Tuning a minibinder against a CBS domain protein

The surface at the center of this story belongs to a CBS domain-containing protein from an Armatimonadota bacterium. It takes in a helical stretch near the end of the chain, where alanines and branched hydrophobic side chains lie among many acidic ones, along with a pair of arginines and two loops from early in the sequence.

The target sequence, possibly one domain of a larger protein: MNLSEIMTKELVTCTADETLTQAAKKMGDANVGSCPVVEGEQLVGLLTDRDIATRAVAKGLDPSTTKVSQVMTRDVITGHPQMSIEDACELLSENQIRRLPVVEGKKLVGFVALADLAIDVDEEEMVAETLHKISMPSKW

The starting binder, 68 residues long: MSLEERARRAAARARTSEEARQAIRRVIEEHLGPPVTRDGRLRLNDRQEEELALIMIRVRREWREARR

Predicted structure:
């Protein structure tokens, strides 16, 4: 089983030029904590609600004028559609992340959350091991 | 009755692993309200992700052990 079979294809995305207020409203309305940042169909970054809190609000930036590009993570860890679930879980644990944008070349084609694997895929023990490794307070 | 106990009771009727997963998922959907994506995936915030994933893992593990 590979990521193309299980990834979420209906994506909630934002653009680099949008304000943090616009992005936060979109994320809140969709009940998501992460928002891939795209330029056209190409992934250019990732914005999380934690990024908004720690990189903008905590620094006194005005979210109504601050752009997504000023706060987003640019070096995004990604998967590809033919990547196996096992390899994806290893990538998530090695990088201590719970969400993985899926790209084909630079084109954003999907999104995988670790919880979706636990709920929607018959690999609950592999996901339990991965979640345990991510929850450890250091690399140990 | 807790969400996990509801899930456990729903899964107990299942004859296959897929039936158990679907039964648990149905209990989770009832708890959250309707699905929010066209492909039927649940939209979960960070707190919900961990809690609901752990419930799924624990209840399915118990279901498999009961069938051995």
């Amino acid at each position: 089983m590979n990521l193309s079979e299980i990834m979420t294809k209906e994506l909630v995305t934002c653009t680099a030029d949008e304000t943090l207020t616009q992005a936060a409203k979109k994320m809140g309305d969709a009940n998501v904590g992460s928002c891939p940042v795209v330029e056209g169909e190409q992934l250019v970054g990732l914005l999380t609600d934690r990024d908004i809190a720690t990189r903008a609000v905590a620094k006194g930036l005005d979210p109504s004028t601050t752009k997504v590009s000023q706060v987003m993570t640019r070096d995004v860890i990604t998967g590809h559609p033919q990547m196996s679930i096992e390899d994806a879980c290893e990538l998530l644990s090695e990088n201590q992340i719970r969400r993985l944008p899926v790209v084909e070349g630079k084109k954003l084609v999907g999104f995988v959350a670790l919880a979706d694997l636990a709920i929607d895929v018959d690999e609950e023990e592999m996901v339990a091991e991965t979640l345990h490794k991510i929850s450890m307070p250091s690399k140990w | 009755m807790s969400l996990e106990e509801r899930a456990r009771r729903a899964a107990a009727r299942a004859r296959t692993s897929e039936e158990a997963r679907q039964a648990i998922r149905r209990v989770i959907e009832e708890h959250l309200g309707p699905p929010v994506t066209r492909d039927g995936r649940l939209r979960l915030n960070d707190r919900q992700e961990e809690e609901l994933a752990l419930i799924m893992i624990r209840v399915r593990r118990e279901w498999r052990e009961a069938r051995r």

The binder had three helices, with a long loop between the second and third, and at the outset it had no reliably predicted position on the target. A script chose its mutations, making each mutant from the best design so far. All structures and binding effects here were computed, so experiments might tell a different story.

Mutant 1. Taken alone, Leu3Ile gave a binder that was predicted to hold the target about as tightly as the starting design. The mutation moved the branch point of a hydrophobic side chain in the first helix while preserving its size. Neither version could be placed on the target with confidence, so there were no contacts to compare, and the starting design stayed.

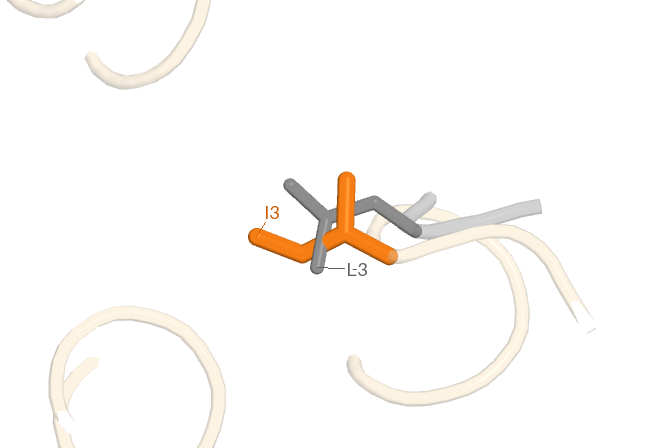
Leu3Ile is shown with the old side chain in gray and the new one in orange; target residues are blue in close-ups, but none is near enough to be drawn here. The close-ups each come from a single predicted structure, whose polar contacts are dashed; the text counts only contacts that most of the models share.

Mutant 2. Versus the starting design, the Leu44Phe and Ile57Asn mutant was predicted to be the weaker binder. One mutation put an aromatic ring in the long loop, and the other replaced a hydrophobic side chain in the third helix with a polar amide. Asparagine is generally a poor helix former, which may have mattered, but with no dependable pose before or after, contacts could not explain the result. Both mutations were dropped.

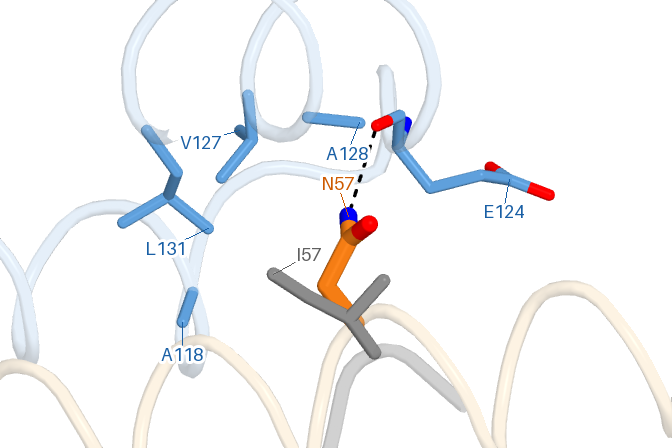
Ile57Asn is shown with target residues Ala118, Glu124, Val127, Ala128 and Leu131.

Mutant 3. Under Arg41Lys and Asp46Ser, the predicted affinity moved sharply upward. The binder now settled into a definite position. In its loop, Lys41 lay against the target's Ile6, hydrogen bonded to that residue's backbone and formed a salt bridge with target Asp120. At the start of the third helix, Ser46 hydrogen bonded to the target's Asp49 and Arg99. A small neutral hydroxyl can serve both of those partners, whereas the old aspartate might have been repelled by the acidic one. The mutations came together, so neither could claim the gain alone, and both entered the best design so far.

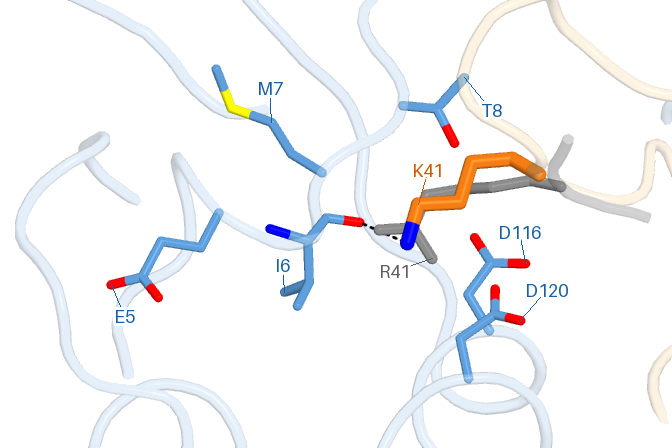
Arg41Lys is shown with target residues including Ile6, Thr8, Asp116 and Asp120.

Mutant 4. Taken as a pair, Glu49Gly and Arg60Met were expected to make binding much less tight than in the best design so far. Both sat in the third helix. The binder's Glu49 had formed a salt bridge with target Arg99 and rested on target Ala115, while glycine only grazed that alanine. Met60 still lay against target Glu124 but lacked the arginine's salt bridges to Asp122 and Glu124 and its hydrogen bond to the Val121 backbone. Contacts shifted elsewhere too, including a new salt bridge from binder Arg21 to target Glu124. Either lost charge, or glycine's tendency to loosen a helix, could have been responsible. The pair was discarded.

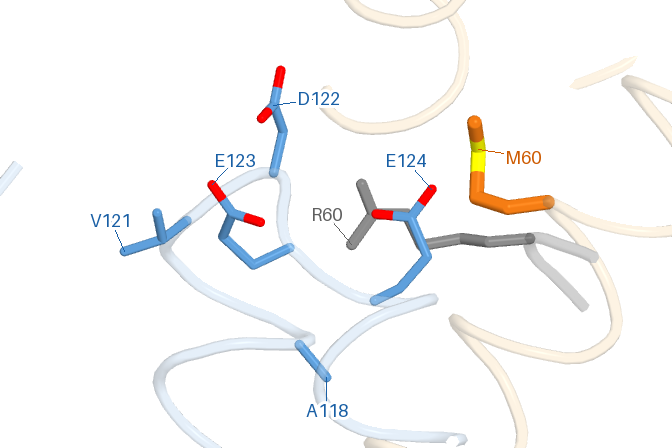
Arg60Met is shown with target residues Ala118, Val121, Asp122, Glu123 and Glu124.

Mutant 5. Against the best design so far, the Glu49Met and Ile57Leu mutant was modelled as by far the weaker binder. It no longer had a trustworthy pose. Previously, binder Glu49 had paired with target Arg99, and binder Ile57 had nestled against the target's Ala118, Val127 and Ala128. Leucine keeps the hydrophobic character of isoleucine, while methionine cannot make a salt bridge, so suspicion fell on position 49, though this mutant did not isolate it. Neither mutation was kept.

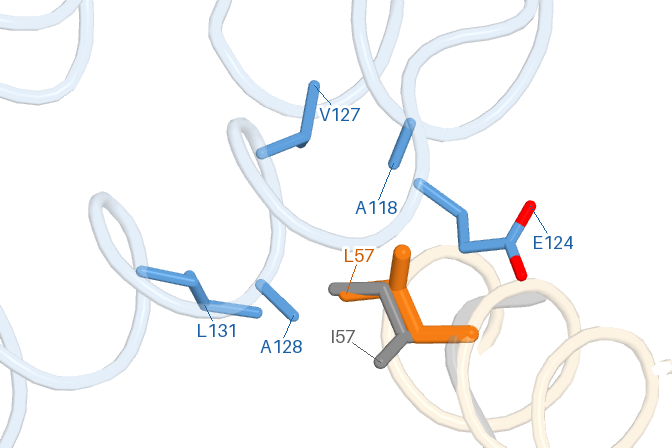
Ile57Leu is shown with target residues Ala118, Glu124, Val127, Ala128 and Leu131.

Mutant 6. With Pro35Asp and Gln48Ser, the computed affinity fell steeply. Both original residues had touched the target's Asn31: Pro35 leaned on it from the loop, and Gln48 hydrogen bonded to it from the third helix. Aspartate lacks proline's rigid ring and serine has less reach than glutamine, so the pair may have undermined the hold on that asparagine from two sides. The mutant could not be docked convincingly and was set aside.

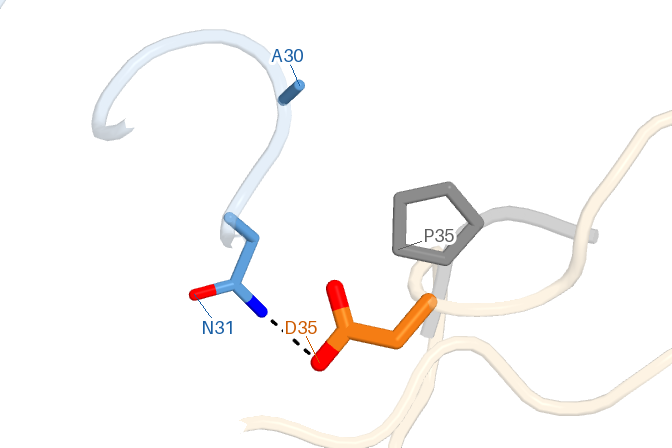
Pro35Asp is shown with target residues Ala30 and Asn31.

Mutant 7. On its own, Met56Phe was predicted to make binding tighter than in the best design so far. In the third helix, methionine had touched the target's Ala118 and Ile119, and phenylalanine rested on Ile119. A broad, rigid ring may cover that hydrophobic side chain better than a flexible chain does. There were also indirect changes: binder Arg60 gained a hydrogen bond to the target's Ala118 backbone, binder Arg64 gained a salt bridge to target Asp122, and binder Glu18 no longer sat close to that same negative charge. Phe56 was carried forward.

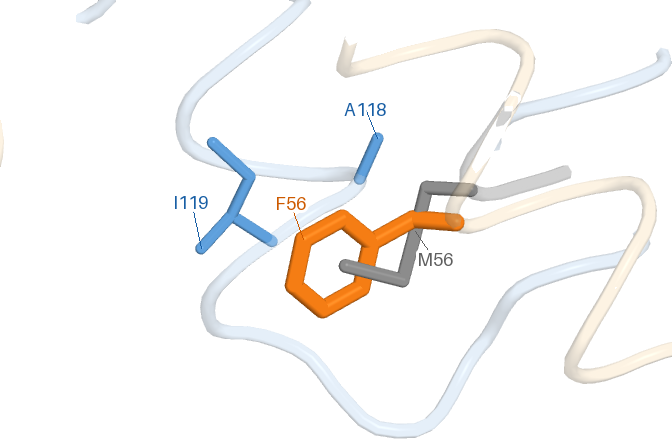
Met56Phe is shown with target residues Ala118 and Ile119.

Mutant 8. Versus the best design so far, the Ser17Pro and Glu50Asp mutant was probably an equally good binder, according to the prediction. In the second helix, proline gave up the hydrogen bond from Ser17 to target Asp122. In the third, Asp50 formed a salt bridge with target Arg98, which the longer glutamate had only brushed. The loss and gain may have cancelled, or both may have mattered little. The best design so far stayed as it was.

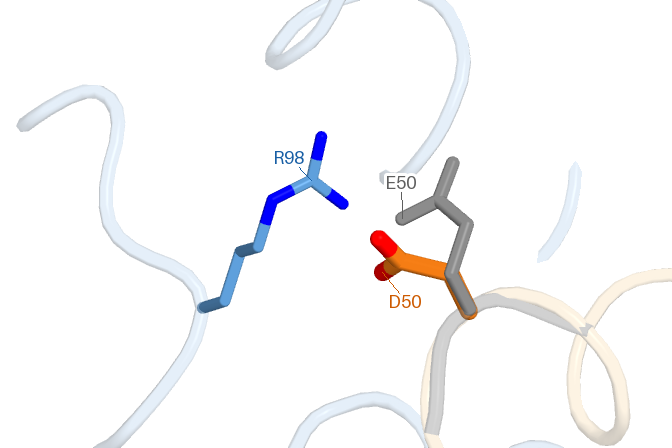
Glu50Asp is shown with target residue Arg98.

Mutant 9. Under Glu50Trp and Ala53Val, the modelled affinity moved downward. Yet both third-helix positions gained contacts. Trp50 lay against the target's Arg98 and Leu131, and Val53 reached target Leu114 and Ala118 in addition to Ala115, which alanine had already touched. The contacts therefore did not explain the decline. A bulky indole may have been awkward to accommodate there, but its effect could not be separated from the valine's. The pair was not kept.

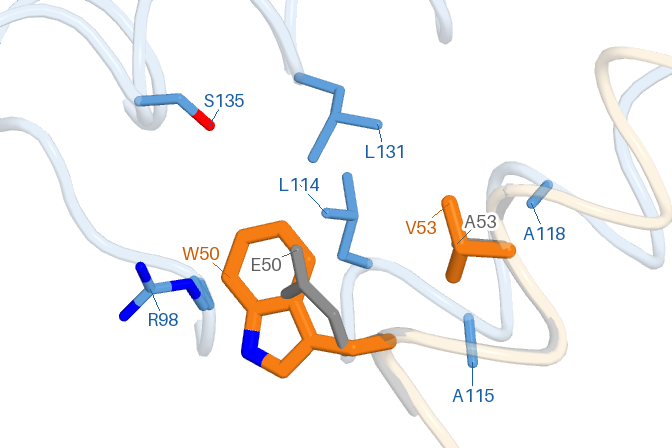
Ala53Val and Glu50Trp are shown with target residues including Arg98, Leu114, Ala115, Ala118 and Leu131.

Mutant 10. Taken alone, Arg21Ile was expected to leave the binder holding on far less tightly than the best design so far. From the second helix, Arg21 had reached the target's Asp120, whereas isoleucine made only glancing contact with target Ile119 and Asp122. This part of the target is strongly acidic, so a long, positive side chain probably suited it much better than a shorter hydrophobic one. Arg21 stayed.

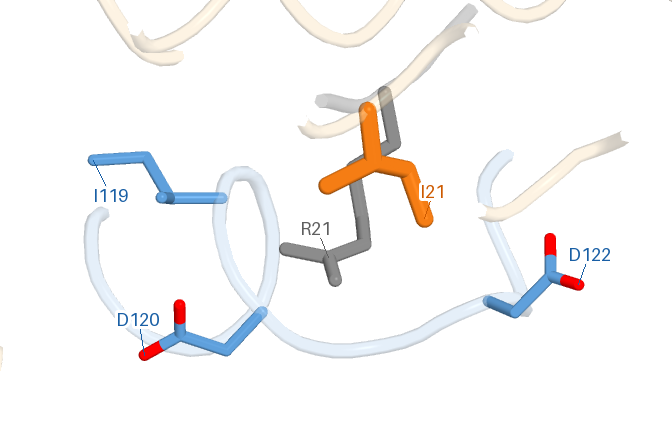
Arg21Ile is shown with target residues Ile119, Asp120 and Asp122.

Mutant 11. Compared with the best design so far, the Ser17Pro and Leu52Val mutant was predicted to be the stronger binder. Leu52, in the third helix, had made no consistent contact, but the smaller valine settled against target Ile119. Pro17 again gave up the hydrogen bond to target Asp122. Binder Arg21 also lost its packing against target Asp120, and binder Arg60 its salt bridge to target Glu124. Better coverage of Ile119 was a plausible source of the gain, although valine was never tested without the proline. Both were carried forward.

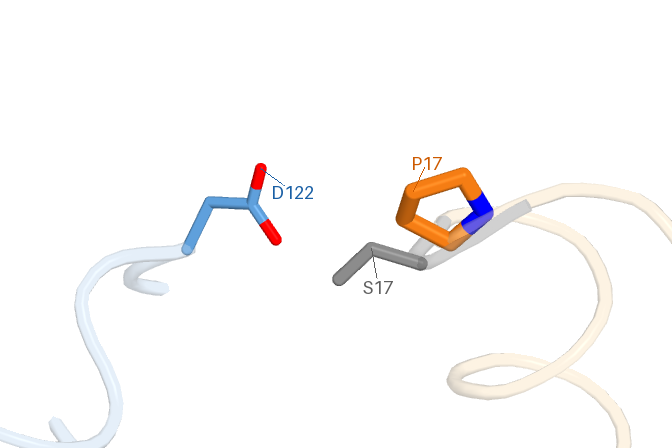
Ser17Pro is shown with target residue Asp122.

Mutant 12. With Arg60Met, the computed affinity rose. Methionine kept the contact with target Glu124 but surrendered a salt bridge to Asp122 and hydrogen bonds to the target backbone at Ala118, Ile119 and Val121. The binder's Arg21 took over much of that work, leaving target Asp120 to pair with Asp122 and bond to the backbone of Ala118 and Val121. The two arginines may have been competing for one site. Met60 was kept, and the result pointed to Glu49Gly as the likelier problem in mutant 4, although the surrounding design had changed since then.

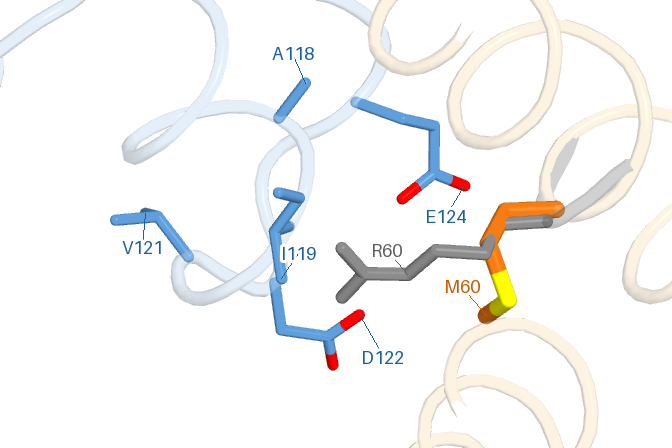
Arg60Met is shown with target residues Ala118, Ile119, Val121, Asp122 and Glu124.

Mutant 13. Taken together, Lys41Asn and Arg61Lys were predicted to give much looser binding than the best design so far. In the loop, Asn41 preserved the hydrogen bond to the target's Ile6 backbone and the contact with Thr8, but lost the packing on Ile6 and the salt bridge to Asp120. In the third helix, Lys61 lost the arginine's salt bridge to target Glu125 and only skimmed Glu124, despite being positive too. Losing these charge pairs probably hurt, in unknown proportions. Both mutations were dropped.

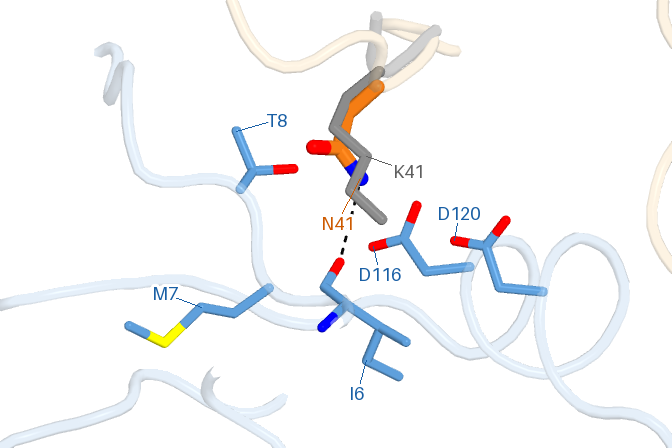
Lys41Asn is shown with target residues Ile6, Met7, Thr8, Asp116 and Asp120.

Mutant 14. Versus the best design so far, the Arg38Tyr and Glu49Ser mutant was modelled as the weaker binder. In the loop, Tyr38 kept a hydrogen bond from its backbone to target Glu10 and added packing on Lys9 and Glu10. Neighboring binder Asp39 gained a bond to the target's Lys9 backbone but came close to the like-charged Glu10. Ser49, meanwhile, lost the salt bridge to target Arg99 and most of the contact with Ala115. That loss and the new repulsion may have outweighed the additions, and the mutant was left behind.

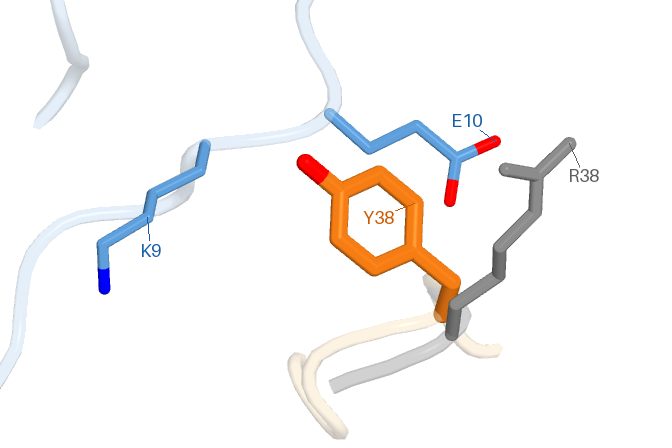
Arg38Tyr is shown with target residues Lys9 and Glu10.

Mutant 15. Under Glu49Met, the predicted affinity dropped sharply. The binder again lacked a well-defined place on the target, and this time a single mutation was responsible. Methionine is roughly as long as glutamate but has no charge to offer target Arg99, so the salt bridge was probably what mattered. That reading also fitted the earlier mutants with glycine, methionine or serine here. Glu49 remained.

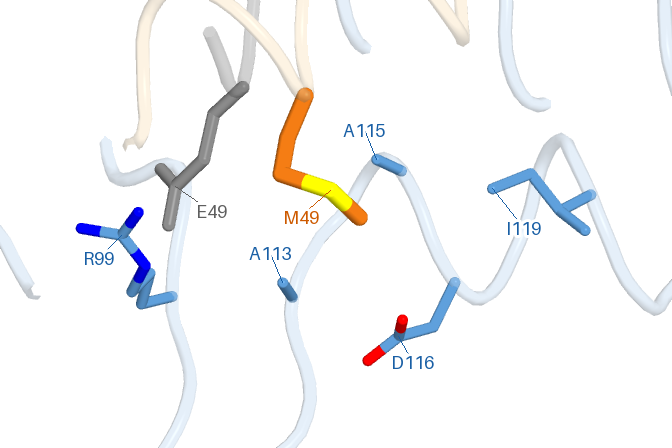
Glu49Met is shown with target residues Arg99, Ala113, Ala115, Asp116 and Ile119.

Mutant 16. As a pair, Arg21Glu and Pro34Tyr were expected to make binding far less tight than in the best design so far. No reliable pose emerged. Binder Arg21 had formed salt bridges with target Asp122 and Glu124 and donated hydrogen bonds to the nearby backbone, while Pro34, in the loop, had scarcely reached target Asn31. Reversing a charge beside those acids was the likelier cause, in line with mutant 10, though losing the proline could also have altered the loop. Neither mutation was kept.

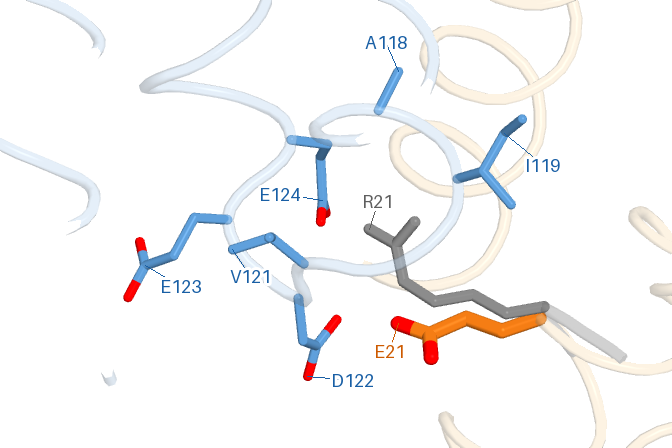
Arg21Glu is laid onto the earlier design's pose, with target residues including Ala118, Val121, Asp122 and Glu124.

Mutant 17. Next to the best design so far, the Asn45Lys mutant was predicted to be much the weaker binder. At the end of the loop, Asn45 had hydrogen bonded to target Asn31 through both backbone and side chain, whereas lysine merely rested against it. Binder Leu44 and Gln48 also lost their hydrogen bonds to Asn31, and binder Ala53 came away from target Ala115. The compact amide seemed to organize a whole network, which new contacts elsewhere did not replace. Asn45 stayed.

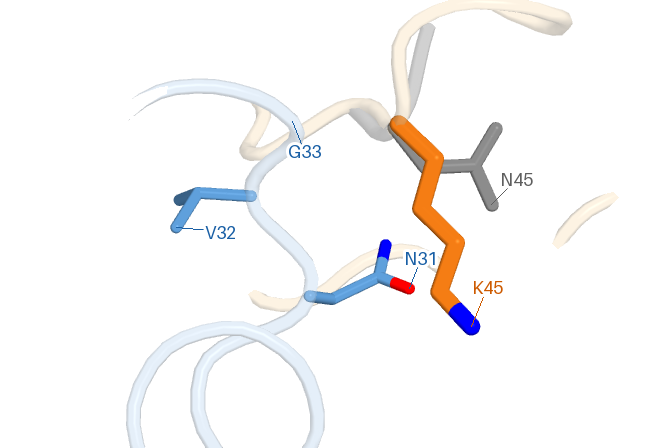
Asn45Lys is shown with target residues Asn31, Val32 and Gly33.

Mutant 18. With Glu50Asp and Ala53Val, the modelled affinity moved upward. Glu50 had lacked a steady partner, but Asp50 formed a salt bridge with target Arg98. Val53 extended alanine's contact with target Ala115 to Leu114 and Ala118, as suits a slightly larger side chain on a hydrophobic patch, although binder Leu54 lost touch with target Leu131. The result suggested that tryptophan had been the liability in mutant 9. Neither mutation had been tried alone, so they shared the credit, and both were kept.

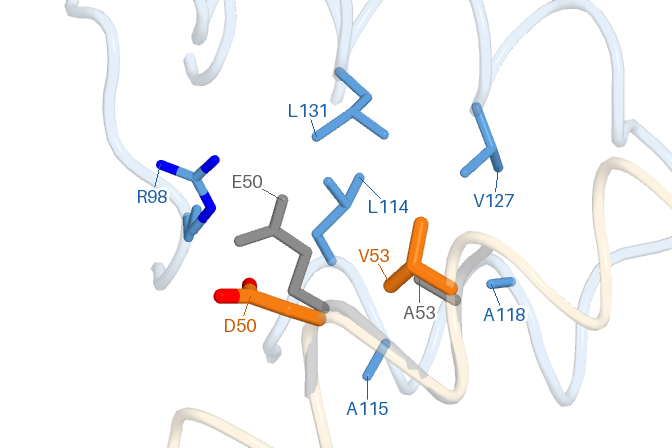
Ala53Val and Glu50Asp are shown with target residues including Arg98, Leu114, Ala115 and Ala118.

That last mutant was the best design overall, with a confidently modelled interface and far stronger predicted binding than the start. It carried Ser17Pro, Arg41Lys, Asp46Ser, Glu50Asp, Leu52Val, Ala53Val, Met56Phe and Arg60Met.

The final sequence: MSLEERARRAAARARTPEEARQAIRRVIEEHLGPPVTRDGKLRLNSRQEDEVVLIFIRVMREWREARR

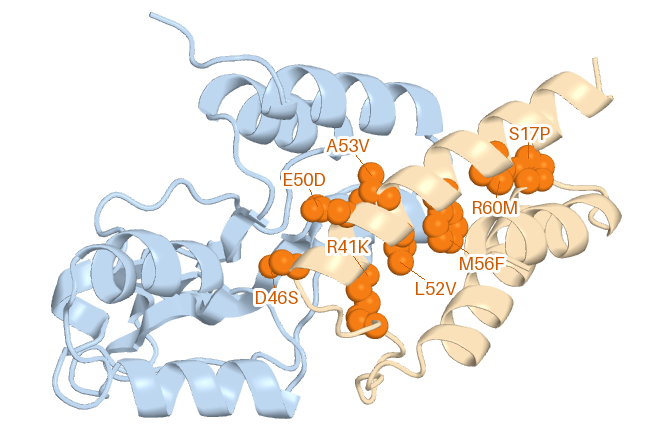
The whole final complex is shown with the target in pale blue, the binder in pale orange and the side chains that differ from the start as orange spheres.

So what did this target want from a binder? The predictions favored a helix presenting hydrophobic side chains to the target's Leu114, Ala115, Ala118, Ile119, Val127 and Ala128, here valines at binder positions 52 and 53, phenylalanine at 56 and isoleucine at 57. Around that patch they favored complementary charges. Binder Glu49 and Asp50 met target Arg99 and Arg98, while binder Arg21, Lys41, Arg61 and Arg64 met the target's acidic run from Asp120 to Glu125. Neutral polar residues completed the fit, with binder Ser46 linking target Asp49 and Arg99, and binder Asn45, Gln48 and the loop backbone holding target Asn31.

The clearest things to avoid, each predicted to be very costly through a single mutation, were removing the positive side chain at binder position 21, removing the acid at 49 and replacing the small amide at 45 with lysine. Extra contacts were no guarantee of a gain: the mutant with tryptophan at 50 touched more of the target yet was predicted to bind less well, and at 60 the predictions preferred methionine to a well-connected arginine when Arg21 was there to take over.